Researcher: The target is the yeast cell wall synthesis Kre9/Knh1-like N-terminal domain-containing protein from Postia placenta.

Target sequence: MLATATLVTPLVSASGMTVNLTTPTVWMRGTNVNETWSSGVGPYNSGLFSLLLVNTNDTEVTQYTLATNVPAYYDIIHFTVPTDVPVSSNYTLQAVNLTNYEDIYDQSGTFSID

Starting nanobody, numbered sequentially: QVQLQESGGGLVQAGDSLRLSCTTSGSISSIVLVGWFRQAPGEEREFGASITRGGYTYYADSVKGRFTISRDNAKNTVYLQMNSLKAEDTAVYYCAAEDVWRGTEPKPYKYWGQGTQVTVSS

In silico complex, binder last:
């Protein structure tokens, strides 16, 4: 009778996960930050996503994985800004499908990492 | 680490209402999930209701429509409003919480309160 709190069915429709990422203002490499979003889901109907950091310039797009297996219902993650990424003002965040990073659930606005 | 304190339990009659409170020792803004569970004598602990940091609520079928969970971030408190109480709602009610993900596998309901007794007489 007691429902185990099944956090989980990570099953989300193929294009149905909502992650409305907050756009950072400025991050400093090596510092601790929180990234927030609004998902509109709870633990019983939440999916998982990977959070990517994407740097785009005129000639190339470089992506870095910040976290994987992130529960959407958390609406927050805490981590340290990577030290091995270049200084740039052309970063965005992307929330993507765990097994297909081309399946982008949301992208933030552009921000800087110093 | 996170400490949870339930309050508001007591003895009431069937049909009455009661509001339970769960107060956290620190800022609730880092708590991603709070749930209320209950345990009647001789039974296993049963899920009742939960609320996420984003305000999404979930209810067990046995309480849906009668119980309402809510949170007040300024007071670091989660409430369980229990209406139309029945004798079968008699139980110890526990608040439980899950903290923010910090790069480790999340585990639901890491922290638990000591419980508050609710007794519904007919």
């Amino acid at each position: 009778m007691l429902a185990t709190a099944t956090l989980v069915t990570p099953l989300v429709s193929a294009s149905g996960m909502t992650v409305n990422l907050t756009t950072p203002t400025v991050w400093m490499r090596g510092t601790n930050v929180n990234e927030t979003w609004s998902s509109g889901v709870g633990p019983y109907n939440s999916g998982l996503f990977s959070l990517l950091l994407v740097n785009t310039n005129d000639t190339e797009v470089t992506q870095y994985t910040l976290a994987t297996n992130v529960p959407a219902y958390y609406d927050i993650i805490h981590f340290t800004v990577p030290t091995d990424v270049p200084v740039s003002s052309n970063y965005t965040l992307q929330a993507v499908n765990l097994t297909n990073y081309e399946d982008i659930y949301d992208q933030s606005g552009t921000f800087s990492i110093d | 680490q996170v400490q949870l304190q339930e309050s508001g339990g007591g003895l009431v009659q069937a049909g009455d209402s009661l509001r339970l409170s769960c107060t956290t020792s620190g800022s609730i803004s880092s708590i991603v999930l709070v749930g209320w569970f209950r345990q009647a004598p001789g039974e296993e602990r049963e899920f009742g209701a939960s609320i996420t940091r984003g305000g999404y609520t979930y209810y067990a079928d046995s309480v849906k429509g009668r119980f309402t969970i809510s949170r007040d971030n300024a007071k670091n408190t989660v409430y369980l409003q229990m209406n139309s109480l029945k004798a079968e709602d008699t139980a110890v009610y526990y608040c439980a919480a899950e903290d923010v993900w910090r790069g480790t596998e999340p585990k639901p309901y890491k922290y638990w309160g000591q419980g508050t007794q609710v007794t519904v007489s007919s």

Modeller: Every structure and binding outcome here is computed, and none is measured.

Researcher: True or false: T104L is predicted to boost the binder's affinity.

Modeller: False; predicted affinity goes down. The binder's Thr104, in CDR3, has no steady target contact, and with leucine there the complex has no reliable pose. No lost contact explains the drop. The starting design remains the running best.

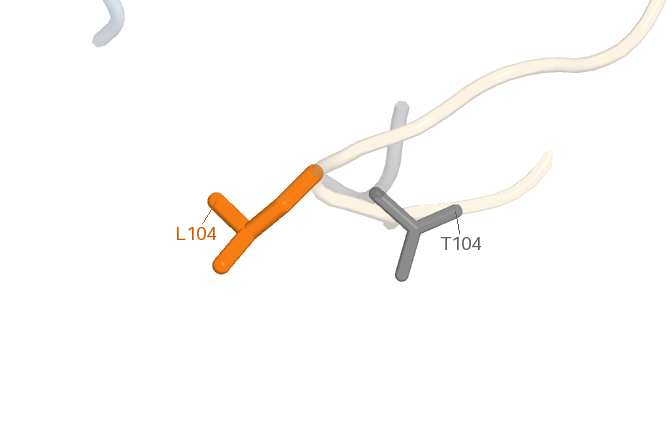
T104L laid onto the earlier pose, with no target residue close enough to draw; close-ups show old side chains gray, new ones orange and target residues blue. The close-ups each come from a single predicted structure, whose polar contacts are dashed; the discussion ignores those that don't recur across predictions.

Researcher: Is W101L+T104L predicted to retain less affinity than the running best?

Modeller: No, it retains about the same. The binder's Trp101, in CDR3, rests against target Ala67, Val70, Tyr74 and Ile77, whereas Leu101 only grazes target His78. Leu104 makes no steady contact. The large ring seems dispensable, but neither mutation is kept.

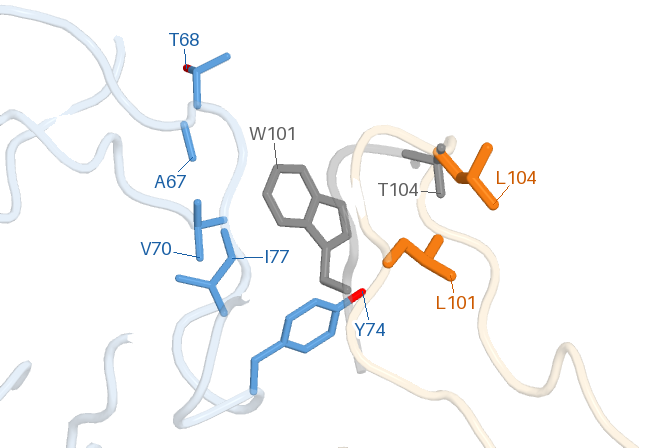
W101L+T104L with target Ala67, Thr68, Val70, Tyr74 and Ile77.

Researcher: Is L33N+W101L a favourable change in the predictions?

Modeller: It is roughly neutral and is not adopted. In CDR1, binder Leu33 touches target Pro43 and Tyr73; Asn33 keeps only Tyr73, while binder Thr52 picks up Pro43. Leu101 holds on to target Val70 and Tyr74. These contacts may compensate for the smaller side chains.

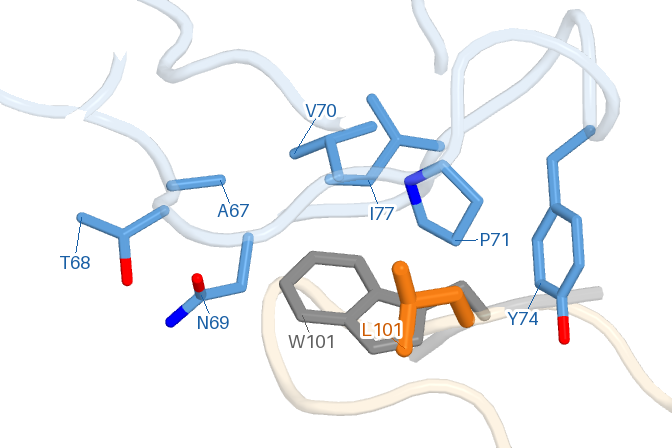
W101L with target Ala67, Val70, Tyr74, Ile77 and their neighbours.

Researcher: Explain what L33F+P106L does to modelled binding.

Modeller: It impairs it, so the starting design stays. Binder Leu33 loses its defined place against target Pro43 and Tyr73, as does CDR3's Pro106 against target Pro71 and Tyr74, because the variant has no dependable pose. Phenylalanine may be too bulky, or losing proline may loosen the loop.

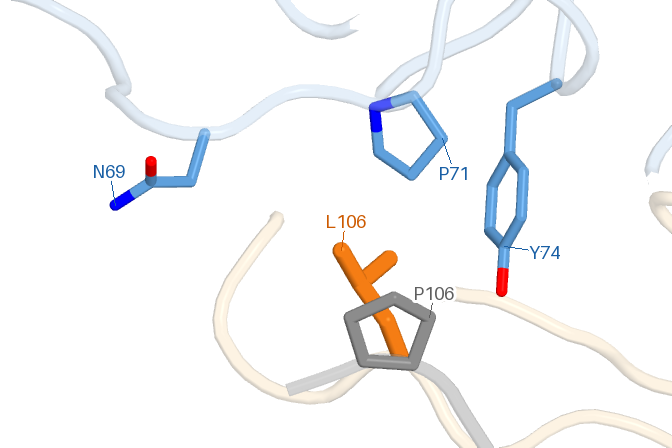
P106L with target Asn69, Pro71 and Tyr74.

Researcher: Does L33G+P106K favour predicted binding or disfavour it?

Modeller: It disfavours it and is dropped. Again the pose is uncertain. Glycine removes the binder's hydrophobic side chain at 33, and lysine puts a flexible, charged one where proline met the target's rings. Either could be responsible.

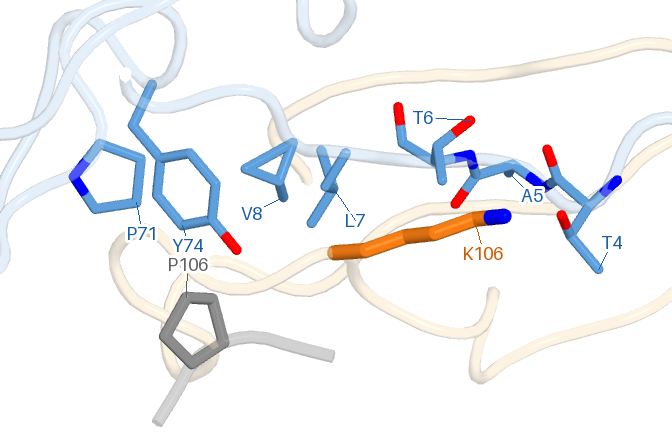
P106K laid onto the earlier pose, with target Pro71, Tyr74 and the stretch from Thr4 to Val8.

Researcher: True or false: V34M would raise predicted affinity.

Modeller: False; it falls, and valine stays. The binder's Val34, in CDR1, has no steady target contact, yet methionine leaves the pose unresolved. The longer side chain might disturb packing within the nanobody, though the contacts cannot show that.

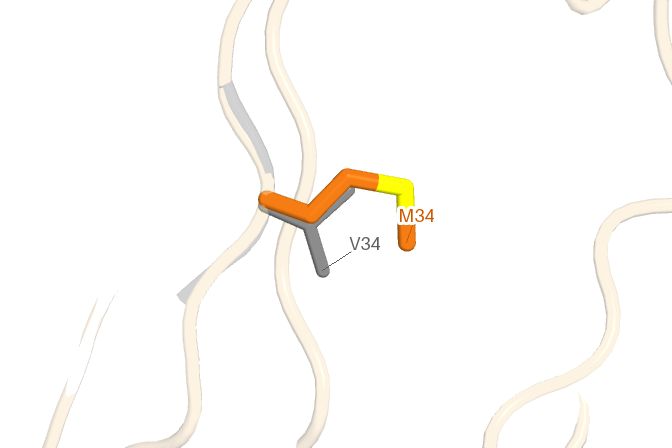
V34M laid onto the earlier pose, with no target residue near enough to draw.

Researcher: Is S30D+R53L+T104L expected to retain less affinity than the running best?

Modeller: No, it holds more and becomes the running best. In CDR1, binder Ser30 has no steady contact, but Asp30 hydrogen-bonds to target His78 and touches Ile76. A carboxylate is a natural partner for histidine. In CDR2, Leu53 keeps Arg53's packing on target Ile76 but gives up its hydrogen bond to the Asp75 backbone. Leu104 stays unengaged, and binder Trp101 leaves target Val70, Tyr74 and Ile77. The new bond plausibly helps, but its effect is not isolated.

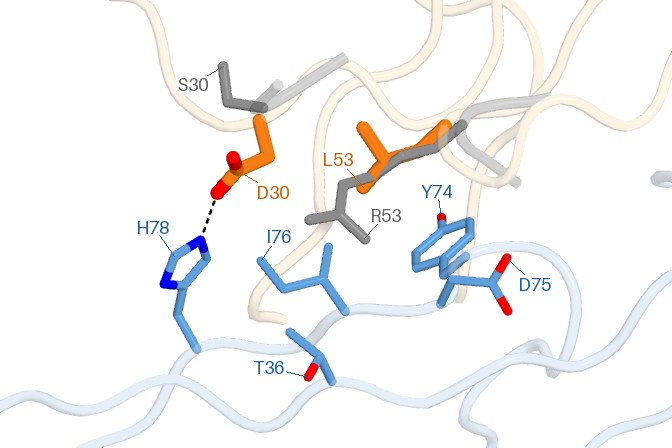
R53L and S30D with target Thr36, Tyr74, Asp75, Ile76 and His78.

Researcher: Is L53R+K107G+K110H favourable for predicted binding?

Modeller: Yes, strongly, and all three mutations carry forward. The binder's restored Arg53 again donates a hydrogen bond to the target's Asp75 backbone, which leucine's side chain cannot do, while still lying against Ile76. CDR3 positions 107 and 110 have no steady contact before or after. However, the backbone of binder Gly103 now bonds to target Tyr74, and Leu104 reaches target Asn69, suggesting that the loop resettles. That apparently outweighs lost packing of binder Asp30, Phe47 and Val100 on target Ile76, Tyr44 and His78, respectively.

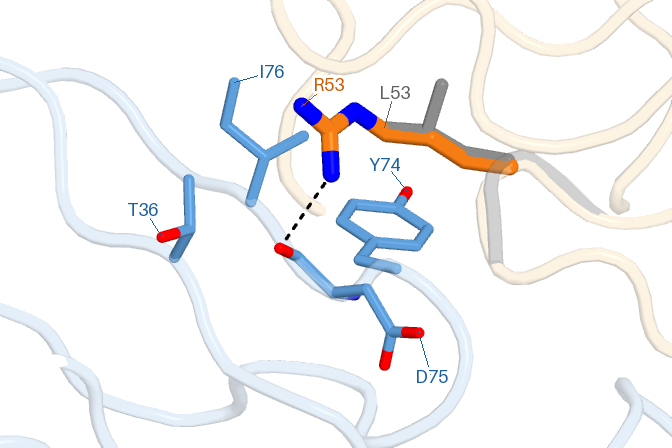
L53R with target Thr36, Tyr74, Asp75 and Ile76.

Researcher: What does D30N+W101F do to modelled binding?

Modeller: It leaves it about unchanged, so neither is kept. Binder Asn30 preserves the hydrogen bond to target His78, though not aspartate's packing, which suggests the charge is not essential. Phe101 lacks Trp101's contact with His78, and binder Val100 leaves target Ile77, at little apparent cost.

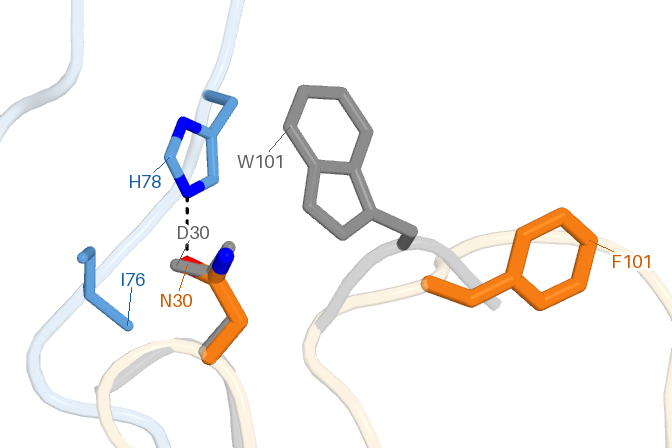
D30N+W101F with target Ile76 and His78.

Researcher: Does W101L alone favour predicted binding or disfavour it?

Modeller: It favours it, giving a new running best. Binder Leu101 sits against target His78 just as tryptophan does, so the contacts do not explain the gain. The earlier variants carrying this mutation only break even, but they have different accompanying residues.

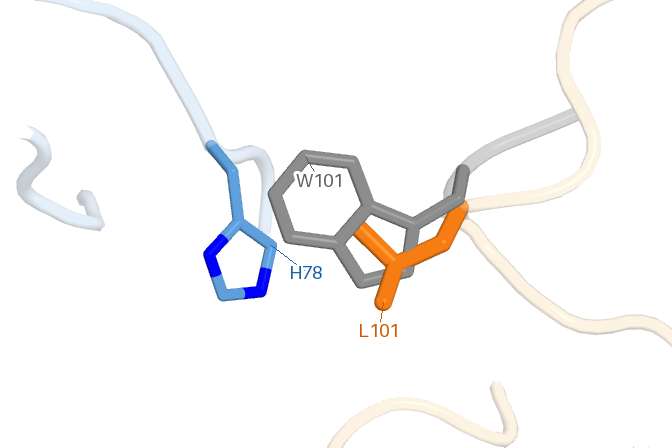
W101L with target His78.

Researcher: True or false: V32K+L33R+V100L would boost computed affinity.

Modeller: False; it drops sharply, and the variant is discarded with no credible pose. In the running best, binder Val32 meets target Tyr74, Leu33 meets Pro43 and Tyr73, and Val100 meets Tyr74 and Ile76. Long, positively charged side chains probably suit this hydrophobic patch poorly, and the larger Leu100 may add crowding.

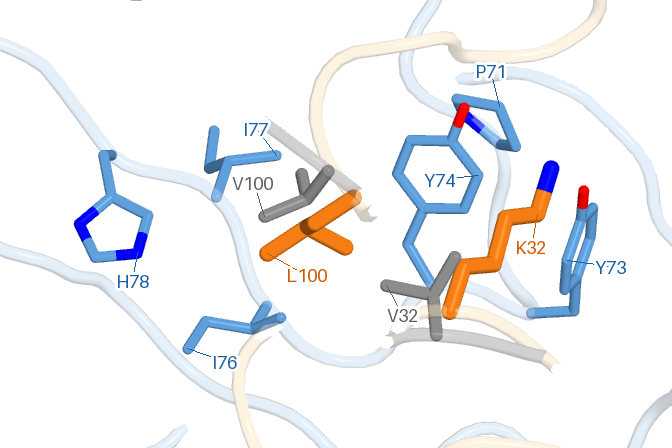
V100L and V32K laid onto the earlier pose, with target Pro71, Tyr73, Tyr74, Ile76, Ile77 and His78.

Researcher: Does D30E+L33Q+V100S retain less predicted affinity than the running best?

Modeller: Yes, far less, and it is set aside. The binder's longer Glu30 loses the hydrogen bond to target His78, Gln33 only brushes Pro43 and Tyr73, and Ser100 keeps Tyr74 but loses Ile76. Binder Arg53 and Tyr56 also lose their hydrogen bonds to target Asp75 and Asn45. Weaker hydrophobic packing may let the whole interface shift.

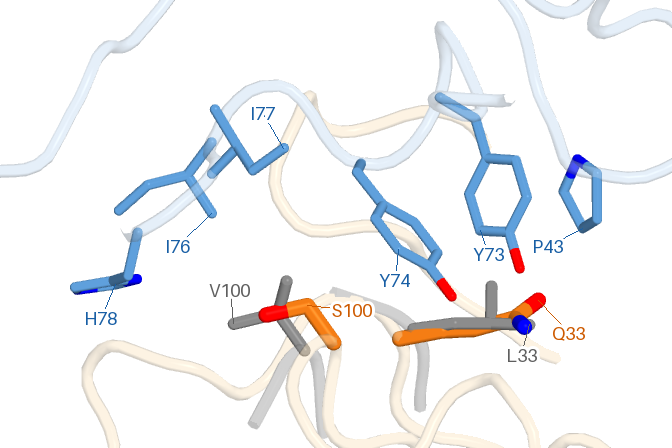
V100S and L33Q with target Pro43, Tyr73, Tyr74, Ile76, Ile77 and His78.

Researcher: Is D30N+Y56W+Y58W a favourable change in the predictions?

Modeller: No, it is unfavourable and is not adopted. In CDR2, binder Tyr56 lies along target Gly40, Val41 and Gly42 and hydrogen-bonds to Asn45. Trp56 instead covers Val41 through Tyr44, without that bond. Trp58 keeps tyrosine's contact with target Tyr44, and Asn30 still bonds to His78. Losing the hydroxyl at 56 is a plausible cost.

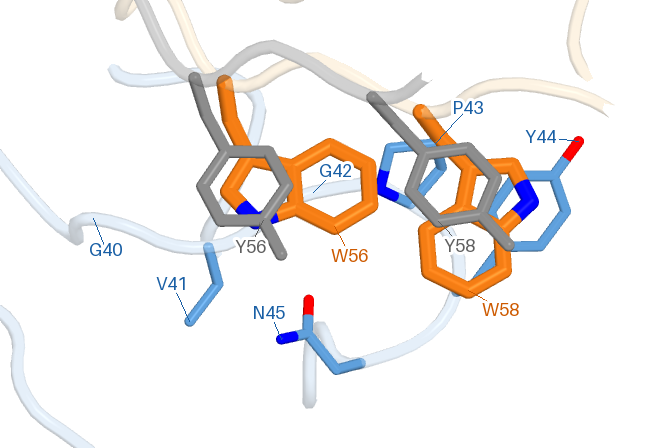
Y56W and Y58W with the target loop from Gly40 to Asn45.

Researcher: Explain what D30L+E98W+V100Y does to predicted binding.

Modeller: It impairs it severely, so the running best stands. Binder Glu98, in CDR3, hydrogen-bonds to target Tyr73 and Tyr74, and Asp30 to His78. Tryptophan and leucine cannot accept those bonds, while Tyr100 adds bulk beside target Tyr74 and Ile76. No trustworthy pose emerges, perhaps through both lost bonds and crowding.

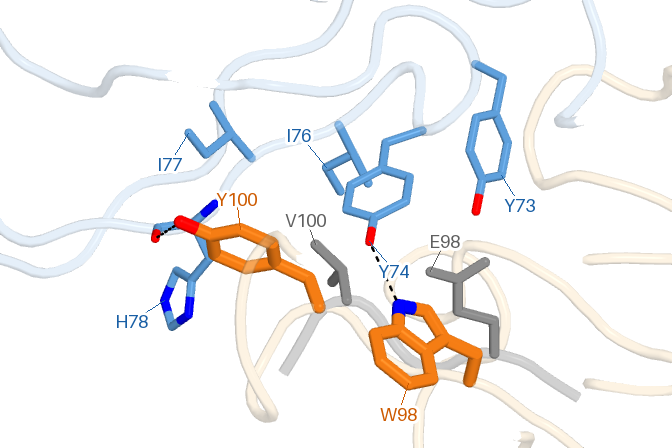
V100Y and E98W with target Tyr73, Tyr74, Ile76, Ile77 and His78.

Researcher: Does D30N+G54S favour modelled binding or disfavour it?

Modeller: It strongly disfavours it, and neither is kept. Binder Asn30 retains the bond to target His78. In CDR2, Gly54 only skims target Asp75, whereas Ser54 touches it and forms a hydrogen bond, so the contacts do not account for the loss. Since Asn30 is tolerated in an earlier variant, suspicion falls on replacing glycine, whose backbone freedom the loop may need.

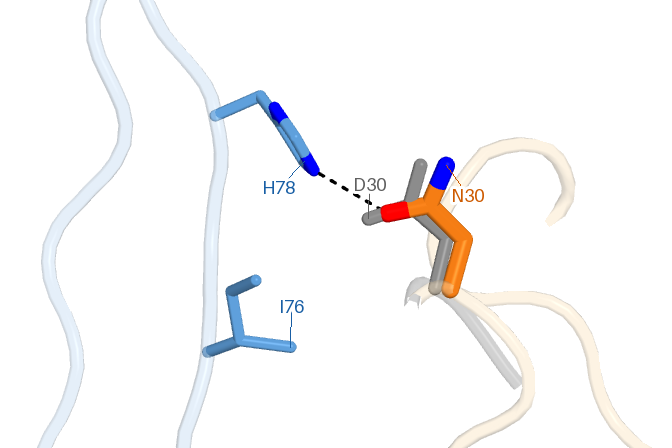
D30N with target Ile76 and His78.

Researcher: True or false: S29N+P108N is predicted to increase affinity.

Modeller: True, it goes up, and this becomes the running best. In CDR1, binder Asn29 just grazes target Ile76, as serine does. In CDR3, Asn108 loses proline's faint touch on target Tyr73. The gains lie elsewhere: binder Thr52 meets target Tyr73, and Leu104 meets Val70 and Tyr74. The loops may settle more snugly, though neither mutation can take individual credit.

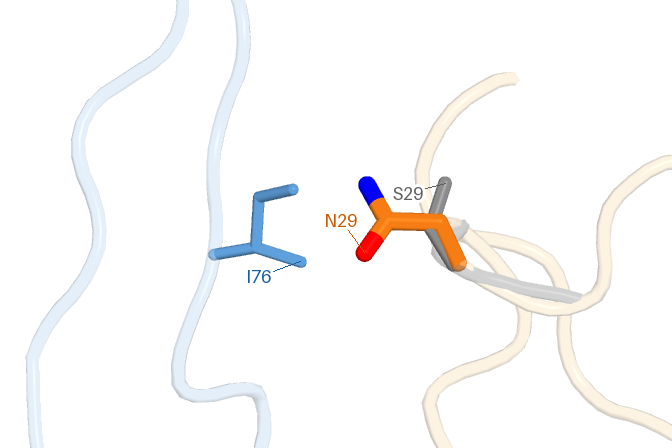
S29N with target Ile76.

Researcher: Is L33N+E98K+E105S expected to retain less affinity than the running best?

Modeller: Yes, much less, and it is dropped without a settled pose. Lysine reverses the charge of binder Glu98 and cannot accept hydrogen bonds from target Tyr73 and Tyr74. That is the likeliest cause, since Asn33 is tolerated earlier and binder Glu105 bonds to target Tyr74 through its backbone, which serine also has. It remains an inference.

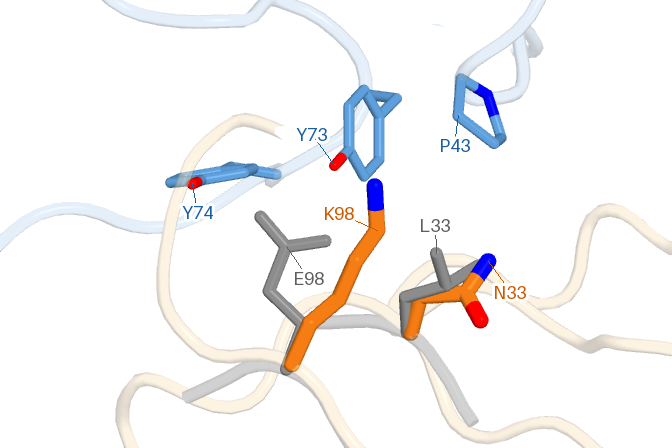
E98K and L33N laid onto the earlier pose, with target Pro43, Tyr73 and Tyr74.

Researcher: Is G54K favourable for predicted binding?

Modeller: No, unfavourable, so glycine stays. Binder Lys54 lies against target Asp75, which glycine scarcely reaches, but binder Tyr56 loses its bond to target Asn45. Opposite charges are evidently not enough. As with serine, a side chain here may distort CDR2.

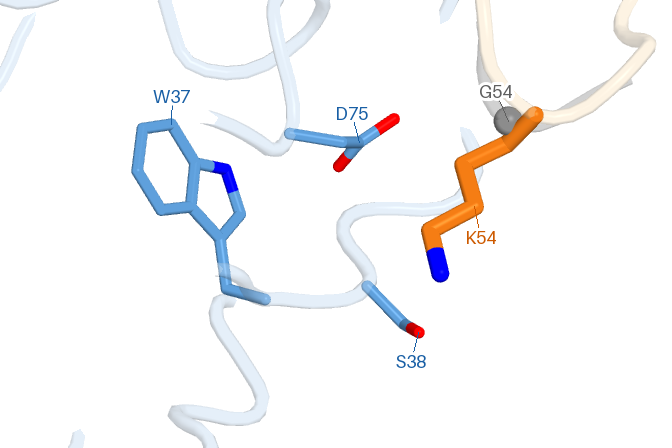
G54K with target Trp37, Ser38 and Asp75.

Researcher: What does V32L do to modelled binding?

Modeller: It impairs it greatly, and valine stays. Binder Leu32 still touches target Tyr74, but binder Asp30, Leu33 and Leu104 lose their packing on target His78, Tyr73 and Val70, respectively. One extra carbon seems enough to wedge the neighbouring contacts apart.

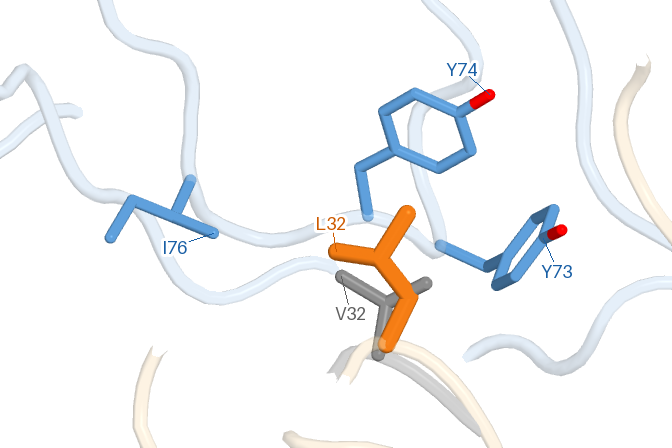
V32L with target Tyr73, Tyr74 and Ile76, the old binder laid onto the new pose.

Researcher: Which design comes out best overall?

Modeller: The one carrying S29N+S30D+W101L+T104L+K107G+P108N+K110H. It has a confidently modelled interface and is predicted to bind far better than the start.

Its sequence: QVQLQESGGGLVQAGDSLRLSCTTSGSINDIVLVGWFRQAPGEEREFGASITRGGYTYYADSVKGRFTISRDNAKNTVYLQMNSLKAEDTAVYYCAAEDVLRGLEPGNYHYWGQGTQVTVSS

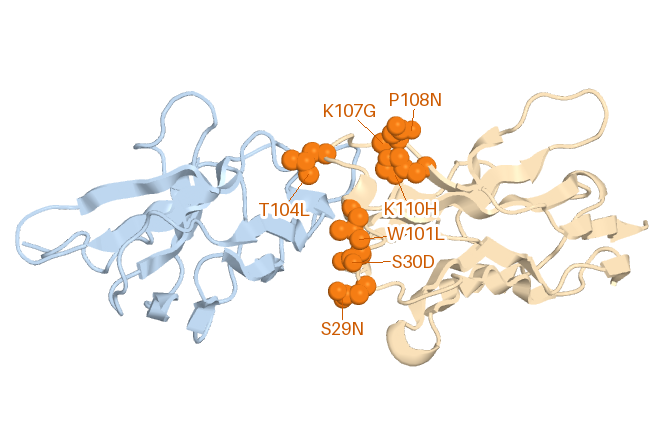
The whole final complex, target pale blue and binder pale orange, with side chains that differ from the start as orange spheres.

Researcher: What does this target want from a binder?

Modeller: The predictions favour compact hydrophobic residues and well-placed hydrogen bonds around the target's Tyr73 and Tyr74. Binder Val32, Leu33, Val100 and Pro106 supply packing, Glu98 bonds to both tyrosines, and the backbones of Glu105 and Gly107 add further bonds. Binder Leu104 covers target Val70, Pro71, Tyr74 and Ile77, although that mutation alone hurts the starting design.

At target His78, they favour a short hydrogen-bonding side chain at binder position 30, with leucine at 101. In CDR2, they favour Arg53 for the target's Asp75 backbone, glycine at 54, and tyrosines at 56 and 58 along the target's Gly40 to Asn45 loop.

They argue against enlarging binder Val32 or replacing Gly54. Less certainly, because the mutations come in groups, they also disfavour losing Glu98 or Pro106, putting charge at 32 or 33, and changing Val100. An added contact can be a poor trade when its neighbours lose theirs.